# Side-chain swaps in a minibinder against an NTF2 fold protein

The binder covers a long, glycine-containing loop of its target, together with neighbouring strand residues and the C-terminal tail. This surface mixes exposed backbone with hydrophobic side chains and several lysines. The target is an NTF2 fold domain-containing protein from Empedobacter.

Target sequence: MNHIFLSLSFVFLLFNYSCGQDSKNRIALSKEAAEYQLKEVLANNKLHNIINSKDKIIKNQETLISVIEPILFDIYGKKNIEDQKPYGINDFGNYYVVNGTLDKNYIGGTFLIIIDKRNAQILKMTHGK

Starting binder sequence: SEALFLALRQEAQDLIMYRLARGEDDDPQVDSIIPVDEDSPDDMALLTRLARQWRRVKRELAQ

Computed backbone of the complex, before any changes:
């Protein structure tokens, strides 16, 4: 029993060690260089939302849902938000207005989120209690 | 009738969400999600009150 446990633990440690080495070959910004990127953007609001796309970055409802759900789930609870499906989605050109829905036998404060399609800026987000 | 219930429920829901989005003091009874039943006189009275408030708001917004 103990001999078998030691053997399995040793193999597990080797697998984890090998997988970790691949991530060490990636080059990212130093924290200092990343901070200079942030400072430049904060110092000049004309640099905000510089996106190489000619069009909106939230191009359809599938992308919209993928962007907003992680935020809504974390703040308001996954089961709570999923119980408000299918979402009400209204498309106003550069904006989506999204709300939770309820069965006909319910009323009350659901979620509401208003998002700019051009840069994914959340203009408003709220929920009842 | 079911048609009246659904119309009042829609207007009530529009009001609830309008006030919630504005951060106004909401009716605590409807800030959370609650059941409503068309066969309940109290629920129909609630829906009627909320629907009237929404109609007032819409008139003000149309000005």
């Amino acid at each position: 029993m103990n001999h078998i446990f030691l053997s399995l633990s040793f193999v597990f440690l080797l697998f984890n060690y090998s997988c970790g080495q691949d991530s060490k070959n990636r080059i990212a910004l130093s924290k200092e260089a990343a901070e200079y990127q942030l400072k430049e953007v904060l110092a000049n609001n004309k640099l905000h939302n510089i996106i190489n796309s000619k069009d909106k970055i939230i191009k359809n409802q599938e992308t919209l849902i993928s962007v907003i759900e992680p935020i809504l789930f974390d703040i308001y609870g996954k089961k709570n938000i999923e119980d408000q499906k299918p979402y009400g989605i209204n498309d106003f050109g550069n904006y989506y207005v999204v709300n939770g829905t309820l069965d006909k036998n319910y009323i009350g404060g659901t979620f509401l989120i208003i998002i700019d399609k051009r840069n994914a800026q959340i203009l408003k987000m709220t929920h009842g209690k | 009738s079911e048609a009246l219930f659904l119309a009042l429920r829609q207007e009530a829901q529009d009001l609830i969400m309008y006030r919630l989005a504005r951060g106004e003091d909401d009716d605590p009874q409807v800030d959370s999600i609650i059941p409503v039943d068309e066969d309940s006189p109290d629920d129909m009275a609630l829906l009627t009150r909320l629907a009237r408030q929404w109609r007032r708001v819409k008139r003000e917004l149309a000005q």

The binder has 63 residues, so every residue numbered 80 or higher belongs to the target. The binder's first helix and the loop after it make most of the contacts. All structures and binding effects described here are computed predictions, and none has been measured. Each design is made from the running best, initially the starting binder, and compared with it.

## Design 1: L6Y, L20E, L47V

Swapping L to Y at position 6, L to E at position 20 and L to V at position 47 gives a design that underperforms by a wide margin in silico.

In the first helix, Y6 lies against target K104 as leucine does. L20 covers target G109, T126, H127 and G128, whereas E20 hydrogen-bonds to the G128 backbone but gives up T126 and H127. In the second helix, the shorter V47 hardly reaches target I107. Binder R9 and D31 also lose hydrogen bonds, so the cost may be spread across several sites.

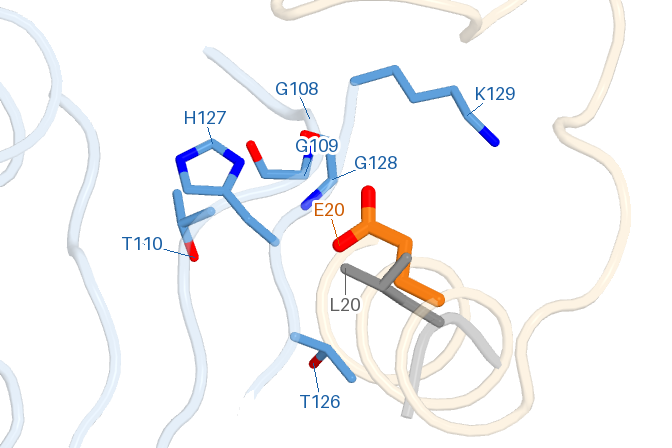
L to E at position 20 near target G109, T126, H127 and G128, with the old side chain gray, the new one orange and target residues blue. These views use one predicted model apiece and draw its polar contacts as dashes; the text counts only contacts that most of the models share.

## Design 2: R9W, I33N

With R to W at position 9 and I to N at position 33, the design greatly underperforms in silico.

In the starting binder, R9 reaches from the first helix to hydrogen-bond with the backbone of target L102, D103, K104 and Y106. Loop residue I33 nestles against L102, Y106 and G108. The variant has no reliable predicted placement, but tryptophan probably cannot reproduce arginine's fan of hydrogen bonds, and asparagine offers less nonpolar surface than isoleucine.

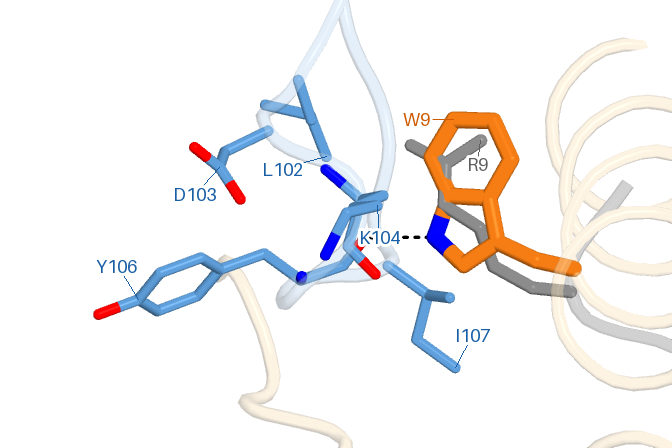
R to W at position 9, beside target L102, D103, K104 and Y106.

## Design 3: E2D, I33R

This design swaps E to D at position 2 and I to R at position 33, and it underperforms in silico.

Either acid at position 2 only grazes target K104. R33 keeps L102, meets Q84 and hydrogen-bonds to N80, but leaves Y106 and G108. The hydrogen bonds from binder R9 to K104 and from D31 to G109 also disappear. The longer reach apparently does not repay a looser fit against the target loop.

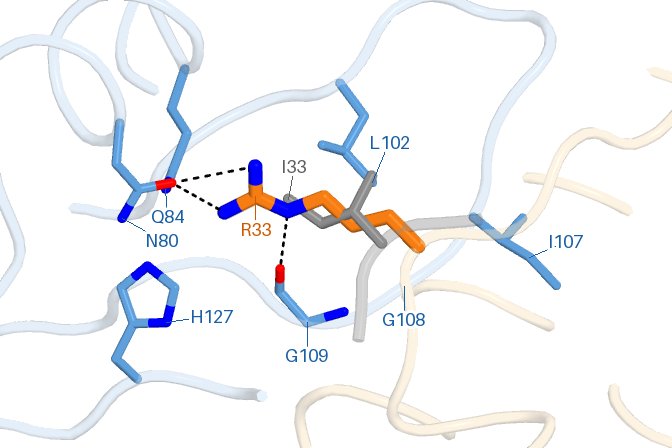
I to R at position 33, with target N80, Q84 and L102.

## Design 4: L20S, I33R

Pairing L to S at position 20 with I to R at position 33 also underperforms in silico.

Serine is too small to cover leucine's patch and merely brushes target G128 and K129. R33 again reaches N80 and Q84, this time keeping G108 and bonding to the G109 backbone, while binder D31 loses its own bond to G109. Both arginine variants lack isoleucine's contact with Y106, although neither tests that swap alone.

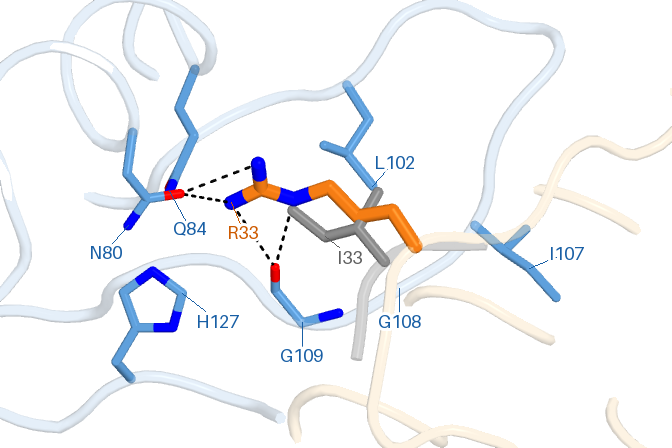
I to R at position 33, among target N80, Q84, L102, G108 and G109.

## Design 5: R9H, L20Y, L47R

The swaps are R to H at position 9, L to Y at position 20 and L to R at position 47. In silico, the design underperforms severely.

No dependable complex emerges, so any explanation rests on the old contacts. Histidine is probably too short for the backbone bonds of R9, tyrosine adds bulk near target T126, and R47 puts a charge where leucine meets hydrophobic I107.

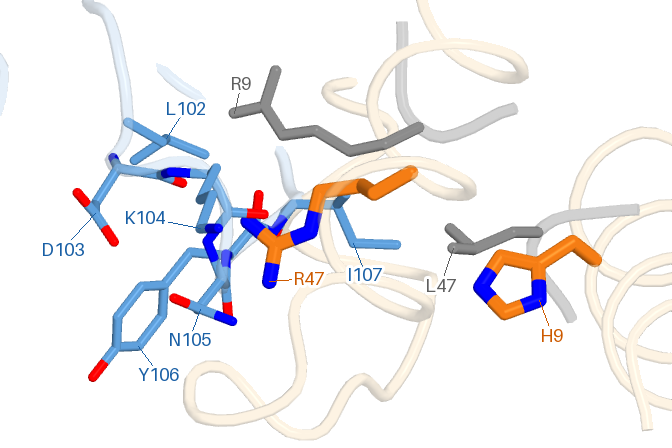
R to H at position 9 and L to R at position 47, laid onto the earlier design's pose beside target residues L102 through I107.

## Design 6: L20Q, P35R, E38P

The swaps are L to Q at position 20, P to R at position 35 and E to P at position 38. In silico, the design outperforms the starting binder.

Q20 stays against target H127 and adds hydrogen bonds to T126 and the backbone of T110 and G128. Its neutral amide both donates and accepts, which plausibly suits this polar patch. In the binder loop, R35 rests on Y106 as proline does, and P38 skims N105 where glutamate has no lasting contact. Binder V30 gains contact with I107, while D31 loses G109 and K129. All three swaps carry forward in the new running best.

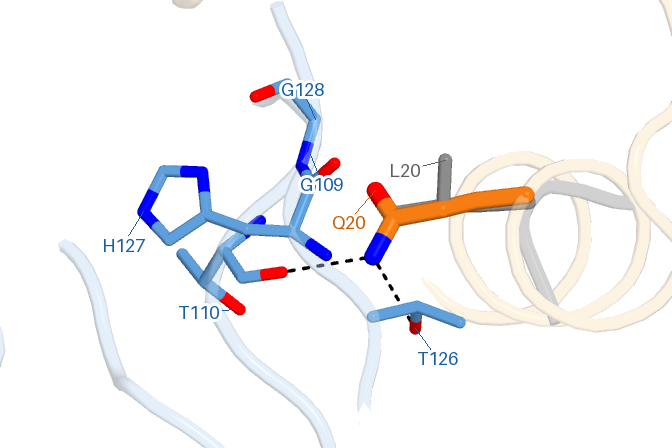
L to Q at position 20, facing target T110, T126, H127 and G128.

## Design 7: L6F, A21V, S32I

Changing L to F at position 6, A to V at position 21 and S to I at position 32 makes the design underperform heavily in silico.

In the running best, L6 lies on target K104, the backbone of A21 hydrogen-bonds to K124, and S32 lightly touches I107 and G108. Every swap adds bulk, so crowding is possible, but the variant's placement is too uncertain to show it.

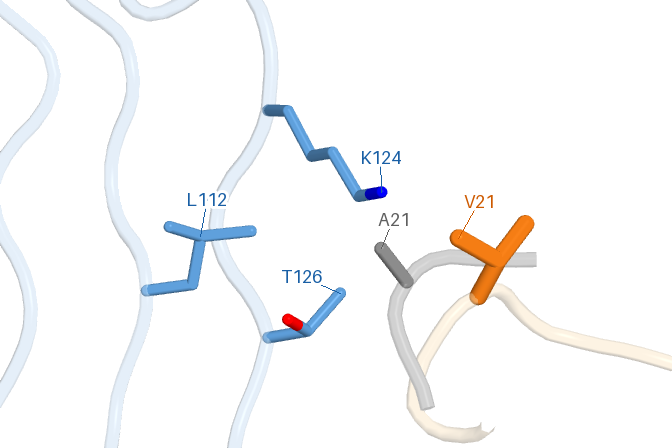
A to V at position 21, near target L112, K124 and T126.

## Design 8: Q20L, R35E

A design with Q to L at position 20 and R to E at position 35 underperforms in silico.

Leucine sits against target T126, H127 and G128 but cannot make glutamine's side-chain hydrogen bonds. E35 retains the Y106 contact, and binder D31 regains its bond to G109. The result supports a role for Q20, although the charge reversal at position 35 may contribute.

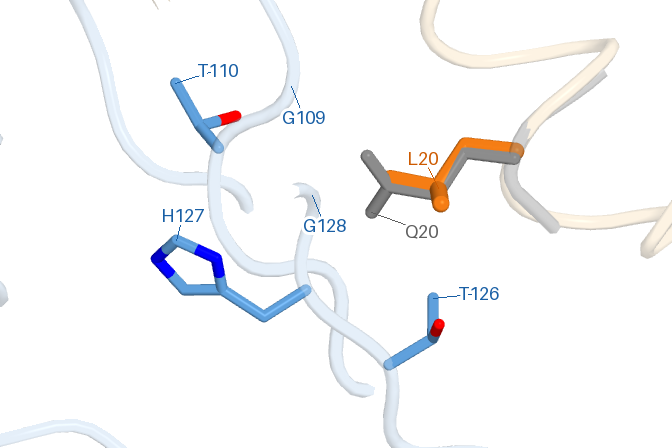
Q to L at position 20, alongside target T110, T126, H127 and G128.

## Design 9: F5D, M17Y, Q20L

Together, F to D at position 5, M to Y at position 17 and Q to L at position 20 underperform by a large margin in silico.

All three lie in the first helix, and the prediction settles on no trustworthy complex. F5 has only slight contact with target K104 and N105 to lose. Leucine removes the Q20 amide, and a rigid tyrosine may fit poorly where flexible M17 lies across G109 and T110.

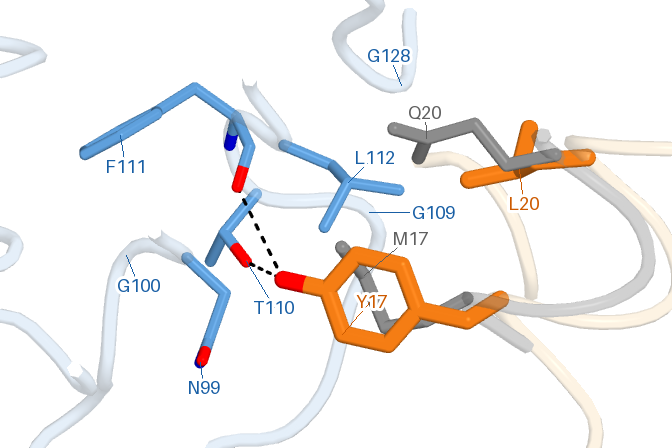
M to Y at position 17 and Q to L at position 20, near target G109, T110, F111 and G128.

## Design 10: Y18F, S32G

Together, Y to F at position 18 and S to G at position 32 outperform the running best in silico.

The contacts do not explain the gain. Neither ring at helix position 18 steadily touches the target, G32 only brushes I107, G108, G109 and K129, and binder V30 loses I107. Glycine may let the binder loop adopt a more comfortable backbone shape than serine allows. Both swaps carry forward in the new running best.

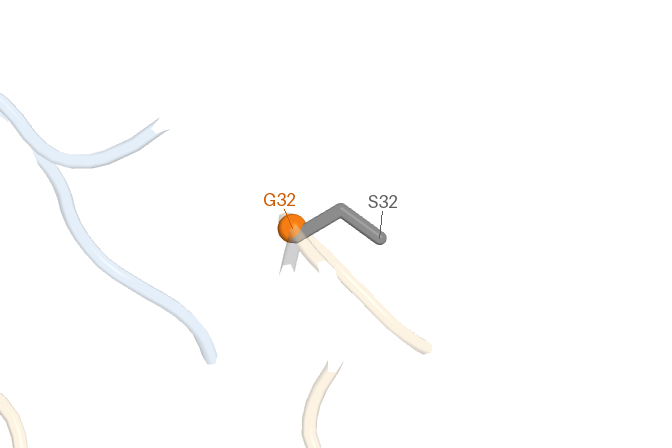
S to G at position 32, with no target residue close enough to be drawn.

## Design 11: E2I, I33V

After swapping E to I at position 2 and I to V at position 33, the design strongly underperforms in silico.

I2 loses a marginal contact with target K104. V33 touches L102, Y106 and G108 just as isoleucine does, yet binder Q20 loses H127 and its bonds to T110 and T126. The smaller side chain may shift how the whole binder sits.

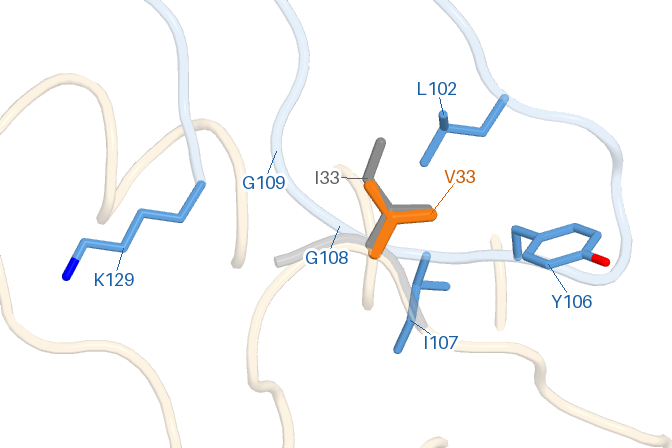
I to V at position 33, against target L102, Y106 and G108.

## Design 12: I34F, D37E

Here I to F at position 34 accompanies D to E at position 37, and the design underperforms sharply in silico.

In the loop, F34 preserves both the backbone pairing and the side-chain contact with target I107, and the longer E37 gains a hydrogen bond to N105. Binder D25 forms a salt bridge with K129. However, Q20 trades T110, T126 and H127 for the K129 backbone, which suggests that new contacts need not compensate for displaced ones.

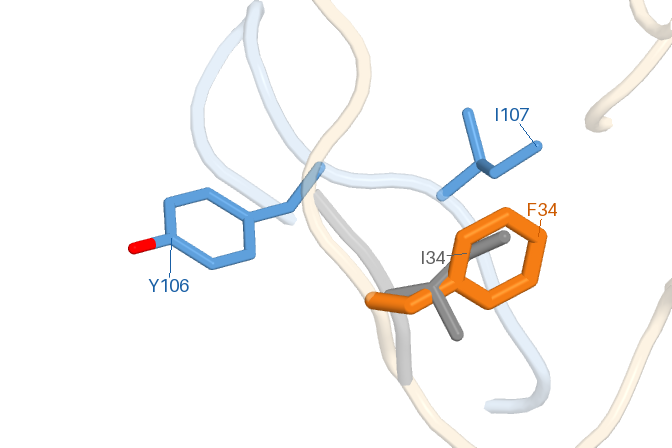
I to F at position 34, next to target Y106 and I107.

## Design 13: F5L, I33V

The combination of F to L at position 5 and I to V at position 33 greatly underperforms in silico.

In the running best, F5 and L6 both lean on target K104, and this variant loses both contacts. V33 keeps isoleucine's partners, but Q20 again loses T110 and T126. Two poor results cast suspicion on valine, though each includes a second swap.

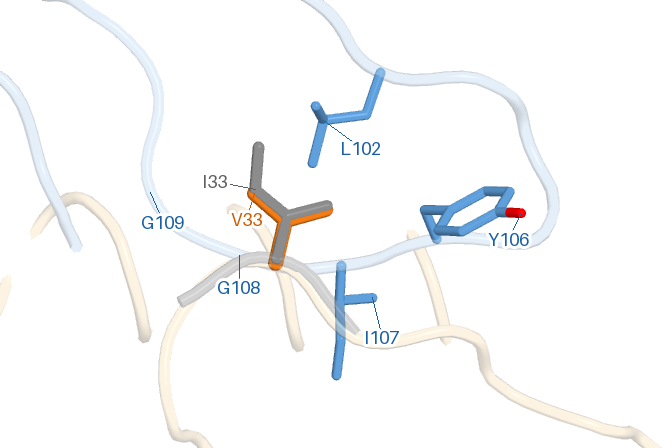
I to V at position 33, with target L102, Y106, I107 and G108.

## Design 14: I33D, L47F, L50F

Swapping I to D at position 33, L to F at position 47 and L to F at position 50 yields a design that underperforms severely in silico.

The variant cannot be placed with confidence. Aspartate brings a charge to the largely nonpolar site between target L102 and Y106. The two rings in the second helix may also crowd I107, which L47 contacts and L50 scarcely reaches.

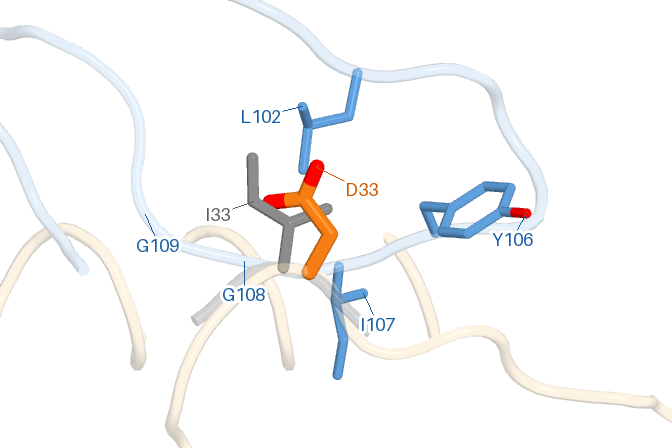
I to D at position 33, near target L102, Y106 and G108.

## Design 15: F5Q, R9M

With F to Q at position 5 and R to M at position 9, the design underperforms by a wide margin in silico.

M9 lies along target N105, Y106 and I107, but its side chain cannot donate arginine's hydrogen bonds. Binder positions 5 and 6 both leave K104, and Q20 loses its bonds to T110 and T126. Nonpolar contact seems a poor substitute for engaging this loop's backbone, though Q5 may share the blame.

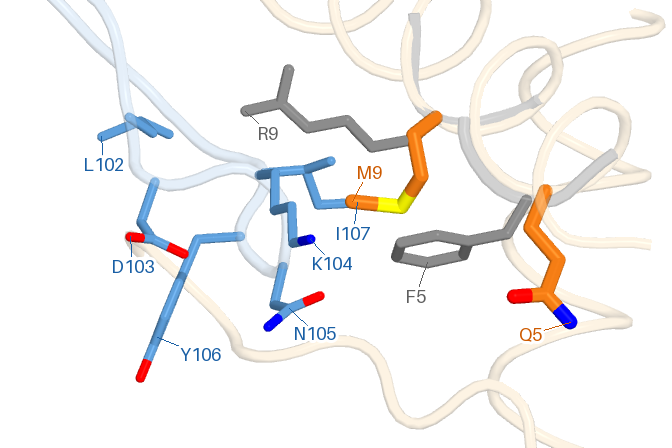
R to M at position 9 and F to Q at position 5, beside target residues L102 through I107.

## Design 16: D26E, V36F

The loop swaps D to E at position 26 and V to F at position 36 make the design underperform heavily in silico.

E26 reaches the backbone of target K129, a residue that aspartate only grazes. F36 retains valine's contacts with N105, Y106 and I107 and its backbone pairing with N105, but loses a further hydrogen bond to N105. Binder L6 also leaves K104. The ring may be too bulky for the two loops to fit closely.

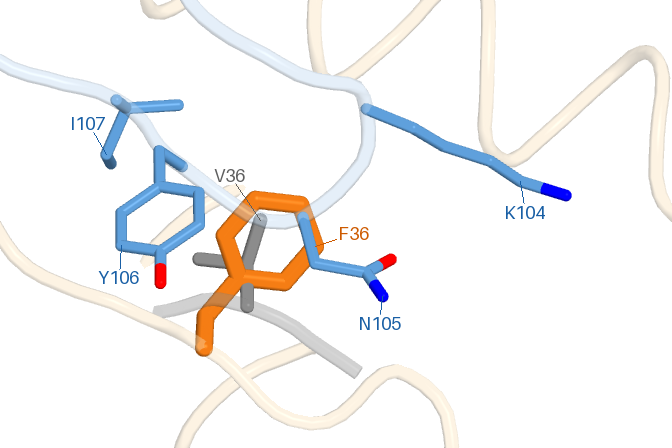
V to F at position 36, by target N105, Y106 and I107.

## Design 17: R19N, D31N, R35P

This design combines R to N at position 19, D to N at position 31 and R to P at position 35, and it underperforms in silico.

Helix position 19 has no stable target contact either way, and P35 still rests on target Y106. In the running best, D31 forms a salt bridge with K129, which neutral N31 hardly touches. That loss is a plausible cause, though the swap is not tested alone.

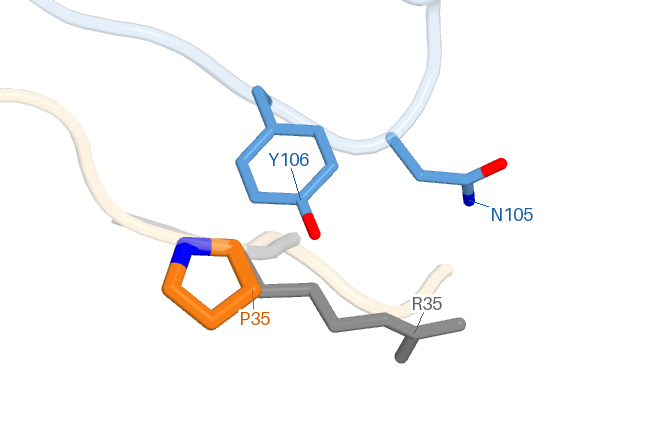
R to P at position 35, beside target N105 and Y106.

## The overall best

Design 10 is the overall best. It far outperforms the starting binder in silico, and its interface is predicted with confidence. It carries Q20, R35 and P38 from design 6, plus its own F18 and G32.

Final binder sequence: SEALFLALRQEAQDLIMFRQARGEDDDPQVDGIIRVDPDSPDDMALLTRLARQWRRVKRELAQ

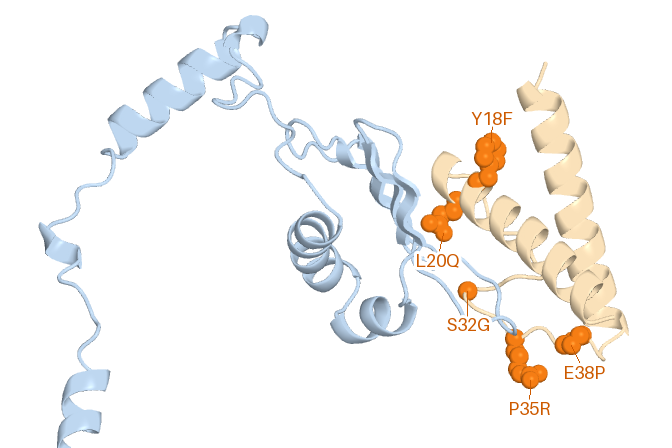
The whole final complex, with the target pale blue, the binder pale orange and side chains that differ from the start as orange spheres.

## What this target wants from a binder

The predictions favor long polar side chains that engage the target's exposed backbone: arginine at binder position 9 for the loop around K104, and glutamine at 20 for T110 and G128, with a further bond to T126. They also appear to favor an acid at 31 opposite K129. Binder Q13 bonds to G108 and I16 lies against I107, but neither is varied.

Around these bonds, the favored design has closely fitting hydrophobic residues. F5 and L6 meet target K104, M17 covers G109 and T110, and I33 contacts L102 and Y106. I34, V36 and L47 gather around I107, while the backbones of I34 and V36 pair with the target loop. F18 and G32 are favored as a pair, with little direct contact.

The predictions disfavor designs that replace R9 or I33, put aromatic rings at 34 or 36, or pull Q20 away from T110 and T126. Because every design changes several residues, each single-position preference remains an inference.